How does a small protein grip a surface of β-strands, where backbone groups need hydrogen-bond partners and acidic side chains lie beside greasy ones? This is the problem that a DUF7448 domain-containing protein from Clostridium botulinum poses for a nanobody. All structures and binding outcomes here come from computation, and none has been measured.

Target sequence: MNSKFYVKFDDSTDFDDLVEIGEELDISVLKGKTIKDIKIISDYEIYFYCKTGEIYKMYHESECCEDVNLEDICGDLNDLINSPILITEEVTNHDNPKYEEEDGDSFTWTFYKISTVKGHITIRWYGTSNGCYSEFVDFIQVK

Starting nanobody: QVQLQESGGGLVQPGGSLRLSCAASGTNSFLGRVGWYRQAPGKERELVASITVTGNAFYAESVEGRFTISRDNVKNTLYLQMNSLKPEDTAMYYCRDRRGNSWGQGTQVTVSS

Folding the sequences together gives this model.
């Protein structure tokens, strides 16, 4: 049942030309955009390359002692390619992944649901901390 | 708090196999993603593979099809099965529990040409 991803951990240097443009964005900025490519960097960064030239980054800006990672991608990423994005949605919950008693730890699951006429995908993120740090996913424009 | 101990390294010929283990102890170990990193002399540590709390695995392309990461949440043990080893895989291999902010001491893997 578990997914396997093969990603370029050492290819992040190709992104040195990218800089943050503006502040954090809502995922809905993708509505109406046509994506030509999606690059997944390990379990911690996703880049969306628009046909019109914009590049967006989904990741977590580390503060300290939290850990936020990409957990899974459900669906076929090719369903997002070369078709305008129609629907975006972000949903969160705080379920403990071990189903055990919570012992001062904090947990956040973030789900991004993104659709075109070709299909739907869900990008699932997981964050955990001692409750004192952001467990949210960041979304920014980098080109 | 979280203590990590790697084992299973050694000297192996190209094309050989090794299985690394990482035993975790301490309160709240393995609450999030855990992974294997490696460091060759004079180089920075690089992520080789990670596995999420729900068991989804991410691999560097350099180890595609050759390495398999797994975790046992009952024993709090992380594994790395390394097949078809190449000389460029020679490095000290480290276990990391990212939520626990812990590194192991490392286990040496040497693939002789």
């Amino acid at each position: 049942m578990n997914s396997k991803f093969y990603v370029k951990f050492d290819d992040s240097t190709d992104f040195d030309d990218l800089v943050e443009i503006g502040e954090e964005l809502d995922i809905s900025v993708l509505k109406g955009k046509t994506i030509k490519d999606i690059k997944i960097i390990s379990d911690y960064e996703i880049y969306f390359y628009c046909k019109t030239g914009e590049i967006y980054k989904m990741y977590h800006e580390s503060e300290c002692c939290e850990d936020v990672n990409l957990e899974d991608i459900c669906g076929d990423l090719n369903d997002l390619i070369n078709s305008p994005i129609l629907i975006t949605e972000e949903v969160t919950n705080h379920d403990n992944p071990k189903y055990e008693e919570e012992d001062g730890d904090s947990f956040t699951w973030t789900f991004y649901k993104i659709s075109t006429v070709k299909g739907h995908i869900t990008i699932r993120w997981y964050g955990t901390s001692n409750g004192c740090y952001s467990e949210f996913v960041d979304f920014i424009q980098v080109k | 708090q979280v203590q990590l101990q790697e084992s299973g390294g050694g000297l192996v010929q190209p094309g050989g196999s090794l299985r690394l283990s990482c035993a975790a102890s301490g309160t709240n170990s393995f609450l999030g993603r855990v992974g294997w990193y490696r460091q060759a002399p004079g180089k920075e540590r690089e992520l080789v593979a990670s596995i999420t709390v729900t068991g989804n695995a991410f691999y560097a392309e350099s180890v595609e099809g050759r390495f398999t990461i797994s975790r046992d949440n009952v024993k709090n043990t992380l594994y790395l099965q390394m097949n078809s080893l190449k000389p460029e895989d020679t490095a000290m291999y480290y276990c990391r529990d990212r939520r626990g902010n812990s590194w192991g001491q490392g286990t040496q893997v040497t693939v002789s040409s």

In the starting model, the binder's CDR2 pairs backbone to backbone with the target's N-terminal strand, while CDR1 and CDR3 touch neighbouring surfaces. Each candidate mutates the running best, initially this nanobody, and is compared with it.

The first candidate combines Gly55→Thr and Ala57→Phe in CDR2, and its predicted affinity is far lower. Both original residues bond through their backbones, Gly55 to target Asn2 and Ala57 to target Ser3 and Phe5. The mutant cannot be placed reliably. Larger side chains might distort the pairing, but neither mutation can be singled out.

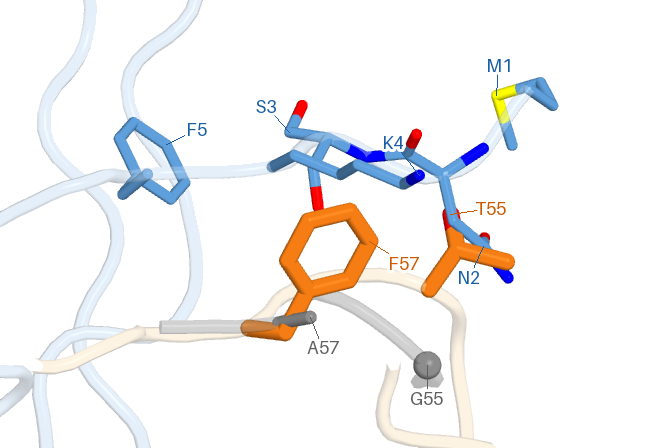
Gly55→Thr and Ala57→Phe are overlaid on the earlier pose, with old side chains gray, new ones orange and target residues, including Asn2, Ser3 and Phe5, blue. These views use one predicted model apiece and draw its polar contacts as dashes; the text goes by what most predictions agree on, which may be fewer bonds.

Asn56→Leu underperforms in silico. This CDR2 asparagine hydrogen-bonds to the backbones of target Ser3 and Glu71 and rests against target Ser3 and Asp72. Leucine is similar in size but has no polar group, so it probably breaks this bridge between strands, although the mutant's placement is uncertain.

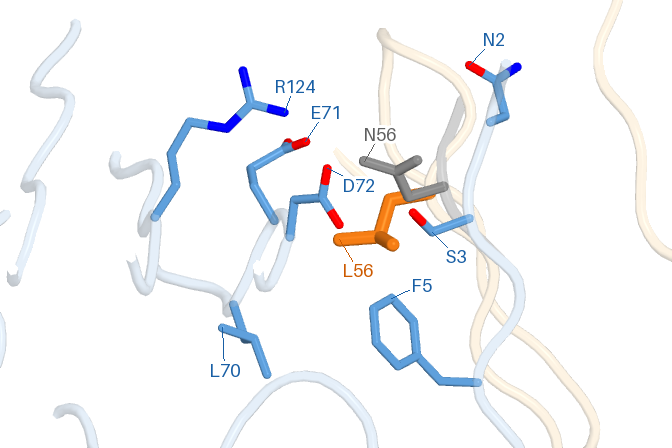
Asn56→Leu is overlaid on the earlier pose near target Ser3, Glu71 and Asp72.

With Tyr59→Gly and Arg99→Gly, the nanobody is predicted to bind far more weakly. Binder Tyr59 lies against target Lys4 and Tyr6, while its backbone pairs with target Phe5 and Val7. Arg99, in CDR3, forms a salt bridge with target Asp105 and touches target Thr128 and Ser129. No dependable complex emerges, plausibly because glycine removes side-chain contacts and loosens the backbone.

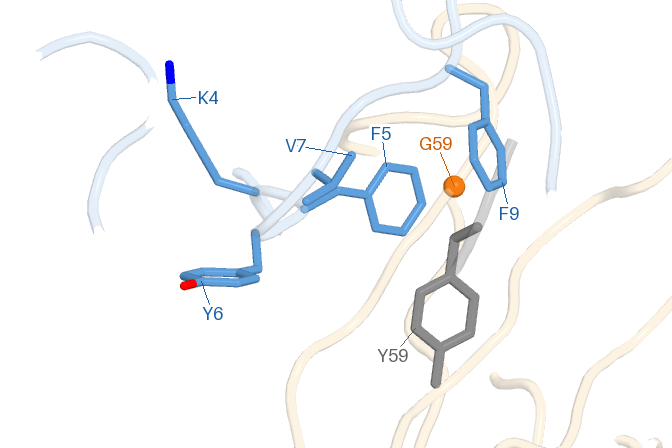
Tyr59→Gly is shown beside target Lys4, Phe5, Tyr6 and Val7.

Thr54→Lys is predicted to diminish binding sharply. The CDR2 threonine hydrogen-bonds to target Glu71 and leans on target Trp109. A lysine near glutamate looks attractive, yet it yields no convincing arrangement. Opposite charge probably cannot make up for poor fit where a short side chain sat.

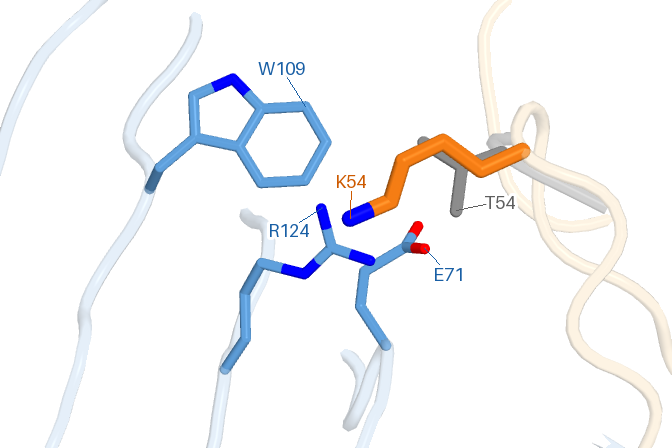
Thr54→Lys is overlaid on the earlier pose near target Glu71, Trp109 and Arg124.

Pairing Gly32→Phe in CDR1 with Phe58→His in CDR2 gives much lower predicted affinity. Binder Gly32 only grazes target Tyr126, whereas binder Phe58 nestles against target Phe5, Asp43 and Leu70. Added bulk at the first position or a more polar ring at the second could be responsible, and no reliable structure helps decide.

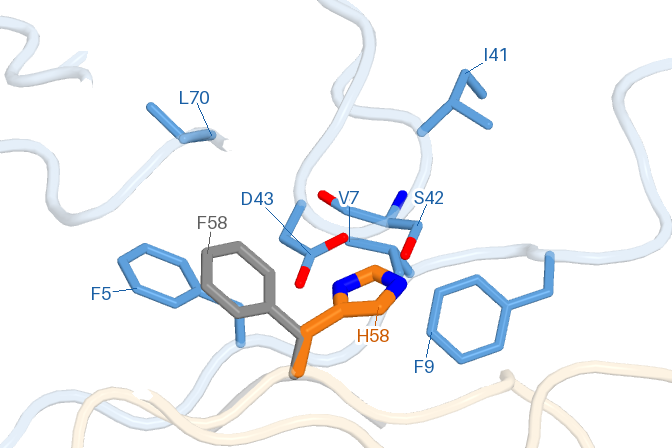
Phe58→His is overlaid on the earlier pose among target Phe5, Asp43 and Leu70.

Phe58→Asp, made alone, underperforms badly in silico. Its binding geometry is unresolved, but the chemistry suggests two costs: the ring that covered target Phe5 and Leu70 is gone, and a negative charge arrives beside target Asp43.

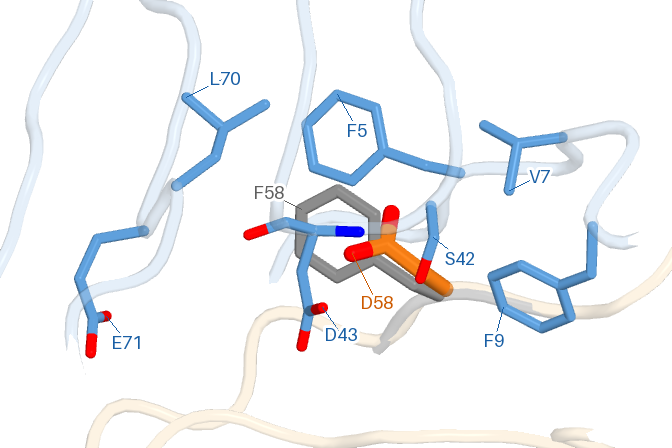
Phe58→Asp is superimposed on the earlier pose beside target Phe5, Asp43 and Leu70.

Tyr59→Met leaves predicted affinity about the same. The packing against target Lys4 and Tyr6 disappears, and the backbone bonds move from target Phe5 and Val7 to Val7 and Phe9. Binder Asn56 also loses contacts, and binder Glu61 approaches the like-charged target Asp10. These changes do not explain why the candidate holds level. The starting design remains the running best.

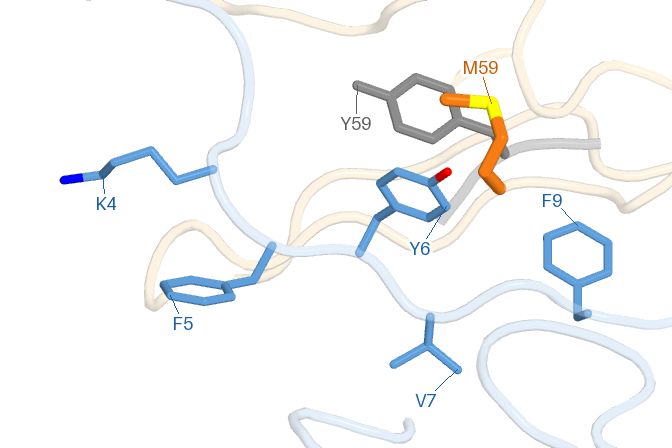
Tyr59→Met is shown along target Lys4, Phe5, Tyr6, Val7 and Phe9.

Ala57→Glu is predicted to boost binding. The backbone bonds to target Ser3 and Phe5 survive, and the longer side chain now lies against target Lys4, whose positive charge may suit it, though no salt bridge is modelled. Nearby, binder Thr54 gains contacts with target Glu71. This candidate becomes the running best, and Glu57 is carried forward.

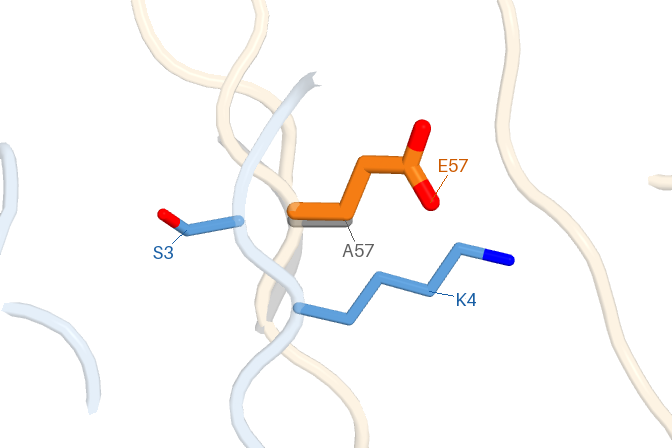
Ala57→Glu is shown next to target Ser3 and Lys4.

The candidate with Phe58→Trp is predicted to bind much more weakly. Tryptophan keeps an aromatic surface for target Phe5 and Leu70, yet gives no trustworthy complex. Its larger ring may not fit, suggesting that this position selects for shape as well as hydrophobicity.

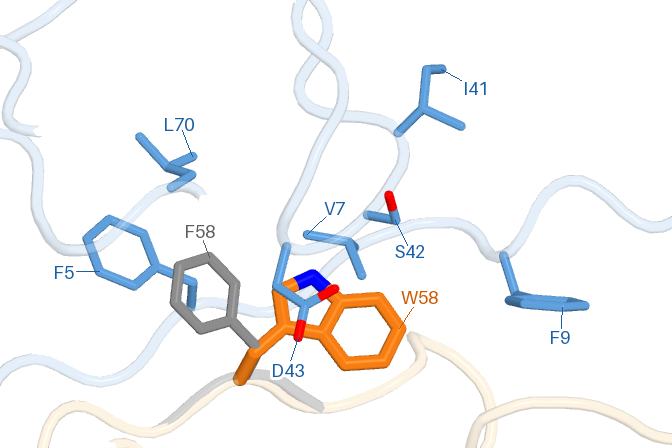
Phe58→Trp is overlaid on the earlier pose among target Phe5, Val7, Asp43 and Leu70.

Arg98→Tyr and Arg99→Gly, both in CDR3, lower predicted affinity greatly. In the running best, these arginines form salt bridges with target Asp67 and Asp105, respectively. Removing both charges from an acidic surface is a likely cost, but the new contacts are unknown and the two effects cannot be separated.

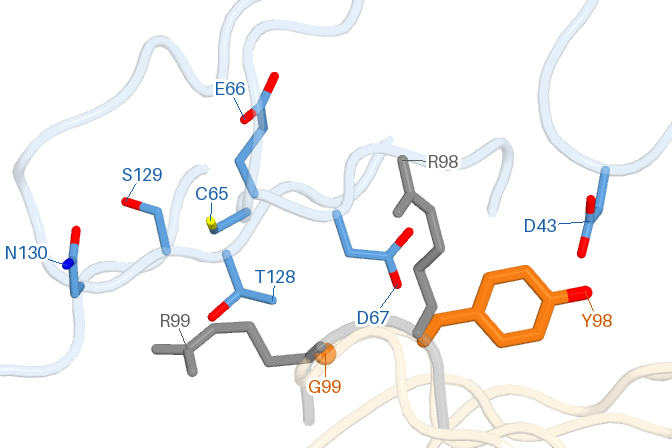
Arg98→Tyr and Arg99→Gly are overlaid on the earlier pose near target Asp67, Thr128 and Ser129.

Together, Phe30→Tyr and Arg33→Lys in CDR1 underperform in silico. The phenylalanine only brushed target Lys98, and the tyrosine rests on target Glu101. The arginine formed salt bridges with target Asp43 and Asp67, whereas lysine keeps only the latter, while bonding to target Asn69. Binder Leu31 also loses its backbone bond to target Tyr126. The losses apparently outweigh the gains, though either mutation could be at fault.

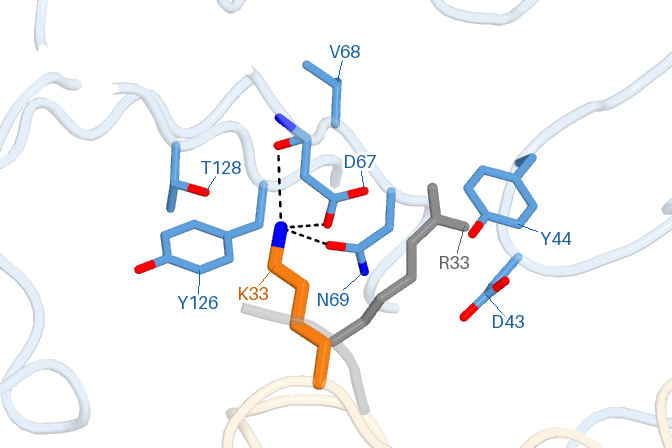
Arg33→Lys is shown with target Asp43, Asp67, Asn69 and Tyr126.

Leu31→Asn in CDR1 with Ser50→Arg in CDR2 is predicted to diminish binding severely. Binder Leu31 bonds through its backbone to target Tyr126, and binder Ser50 hydrogen-bonds to target Asp43. Arginine may be too large for serine's place, but with two mutations and no settled structure, that is conjecture.

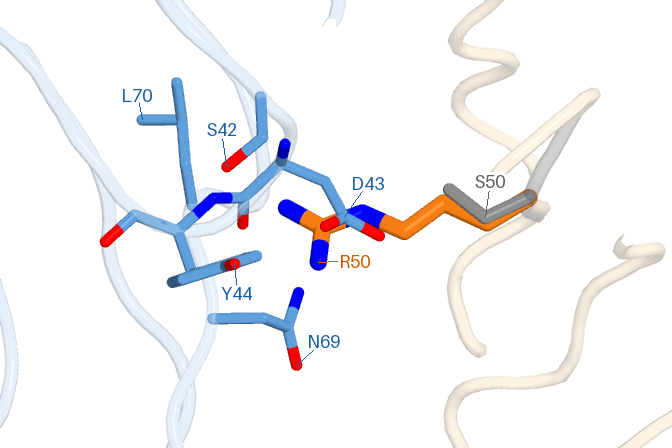
Ser50→Arg is overlaid on the earlier pose near target Asp43, Tyr44 and Leu70.

For Phe58→Glu, predicted affinity is far lower. Glutamate reaches farther than aspartate but likewise produces no credible complex. Presumably it too gives up the packing against target Phe5 and Leu70 and is repelled by target Asp43.

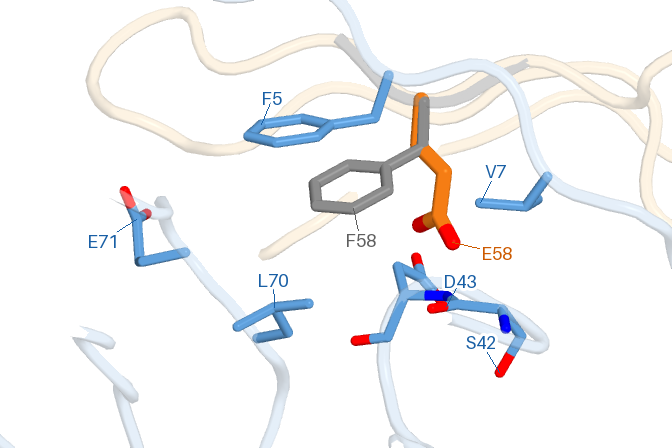
Phe58→Glu is superimposed on the earlier pose beside target Phe5, Asp43 and Leu70.

Ser50→Asn underperforms by a wide margin in silico. Asparagine still hydrogen-bonds to target Asp43, but the nanobody shifts, and its Leu31, Val53 and Thr54 lose contacts with target Tyr126, Pro97 and Glu71, respectively. Keeping the bond with a larger side chain seems to cost fit elsewhere.

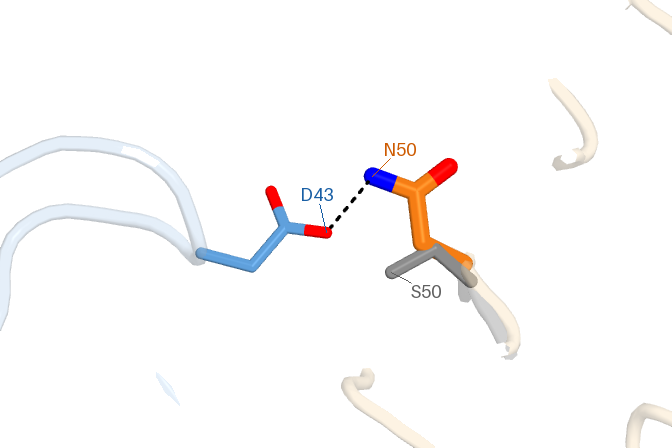
Ser50→Asn is shown beside target Asp43.

With Tyr59→Leu, the binder is predicted to bind far more weakly. Leucine keeps contact with target Tyr6 but not Lys4, and its backbone pairs with target Val7 and Phe9. The nanobody moves, and its Gly55 and Asn56 lose their bonds to target Asn2 and Ser3. Methionine changed the pairing similarly without penalty, so that alone is no explanation. Leucine's branching, or the Glu57 now in the binder, might matter.

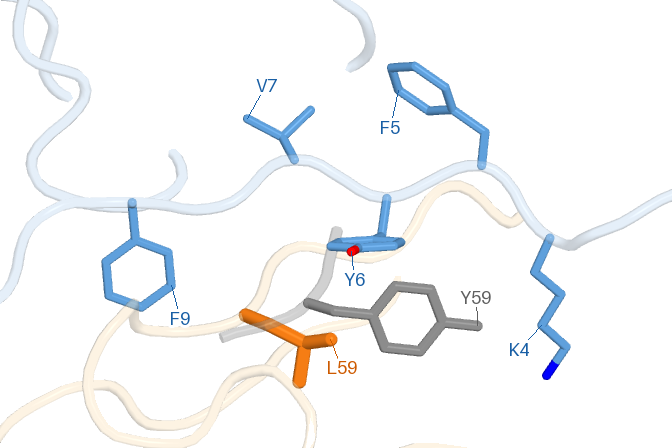
Tyr59→Leu is shown along target Lys4, Tyr6, Val7 and Phe9.

The combination of Tyr59→Trp and Arg99→Phe outperforms the running best in silico. Tryptophan preserves tyrosine's packing against target Lys4 and Tyr6 and its backbone pairing. Phenylalanine gives up the salt bridge to target Asp105 and the bonds to target Thr128 and Ser129, settling instead against the rings of target Trp109 and Tyr126. The nanobody shifts, with its Arg33 gaining bonds to target Leu70 and Glu71 and its Leu31 losing the bond to target Tyr126. Aromatic packing plausibly repays the lost polar contacts, but neither mutation is tested alone. Both are kept.

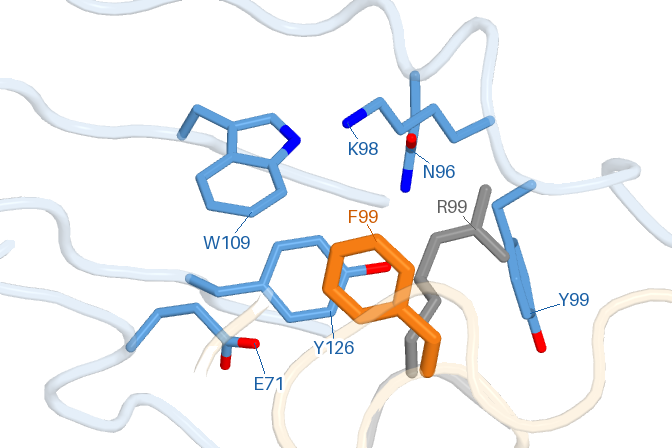
Arg99→Phe is shown near target Trp109 and Tyr126, with the old binder overlaid on the new pose.

The overall best design carries Ala57→Glu, Tyr59→Trp and Arg99→Phe, and is predicted to bind much more tightly than the starting nanobody.

Final sequence: QVQLQESGGGLVQPGGSLRLSCAASGTNSFLGRVGWYRQAPGKERELVASITVTGNEFWAESVEGRFTISRDNVKNTLYLQMNSLKPEDTAMYYCRDRFGNSWGQGTQVTVSS

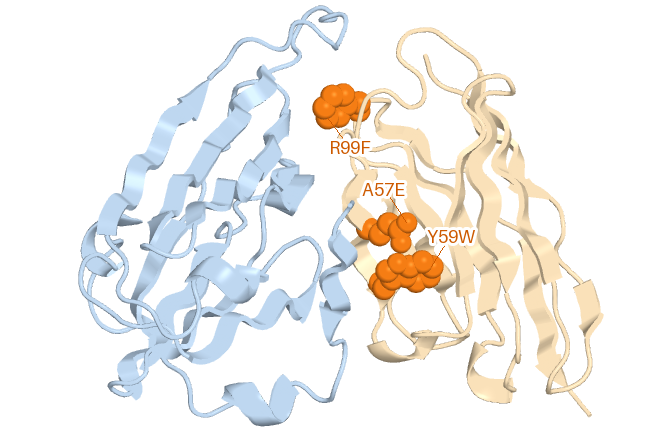
The whole final complex has the target in pale blue and the binder in pale orange, with side chains that differ from the start as orange spheres.

For this target, the predictions favor a binder whose residues 57, 59 and 61 pair their backbones with the N-terminal strand. Along that segment, they favor glutamate at 57 beside target Lys4, phenylalanine at 58 against target Phe5 and Leu70, and a broad aromatic at 59, where methionine is tolerated. Compact polar residues suit binder positions 50, 54 and 56, the latter two bonding to target Asp72 in the final model. Binder Arg33 meets target Asp43, and binder Arg96 and Arg98 meet target Asp67. Binder position 99 can trade its charge for a ring against target Trp109 and Tyr126, at least alongside binder Trp59.

The predictions argue against acids or tryptophan at binder position 58, leucine at 56 or 59, lysine at 54 and asparagine at 50. Glycine at 59 or 99 also looks unpromising, though it appears only in paired mutations.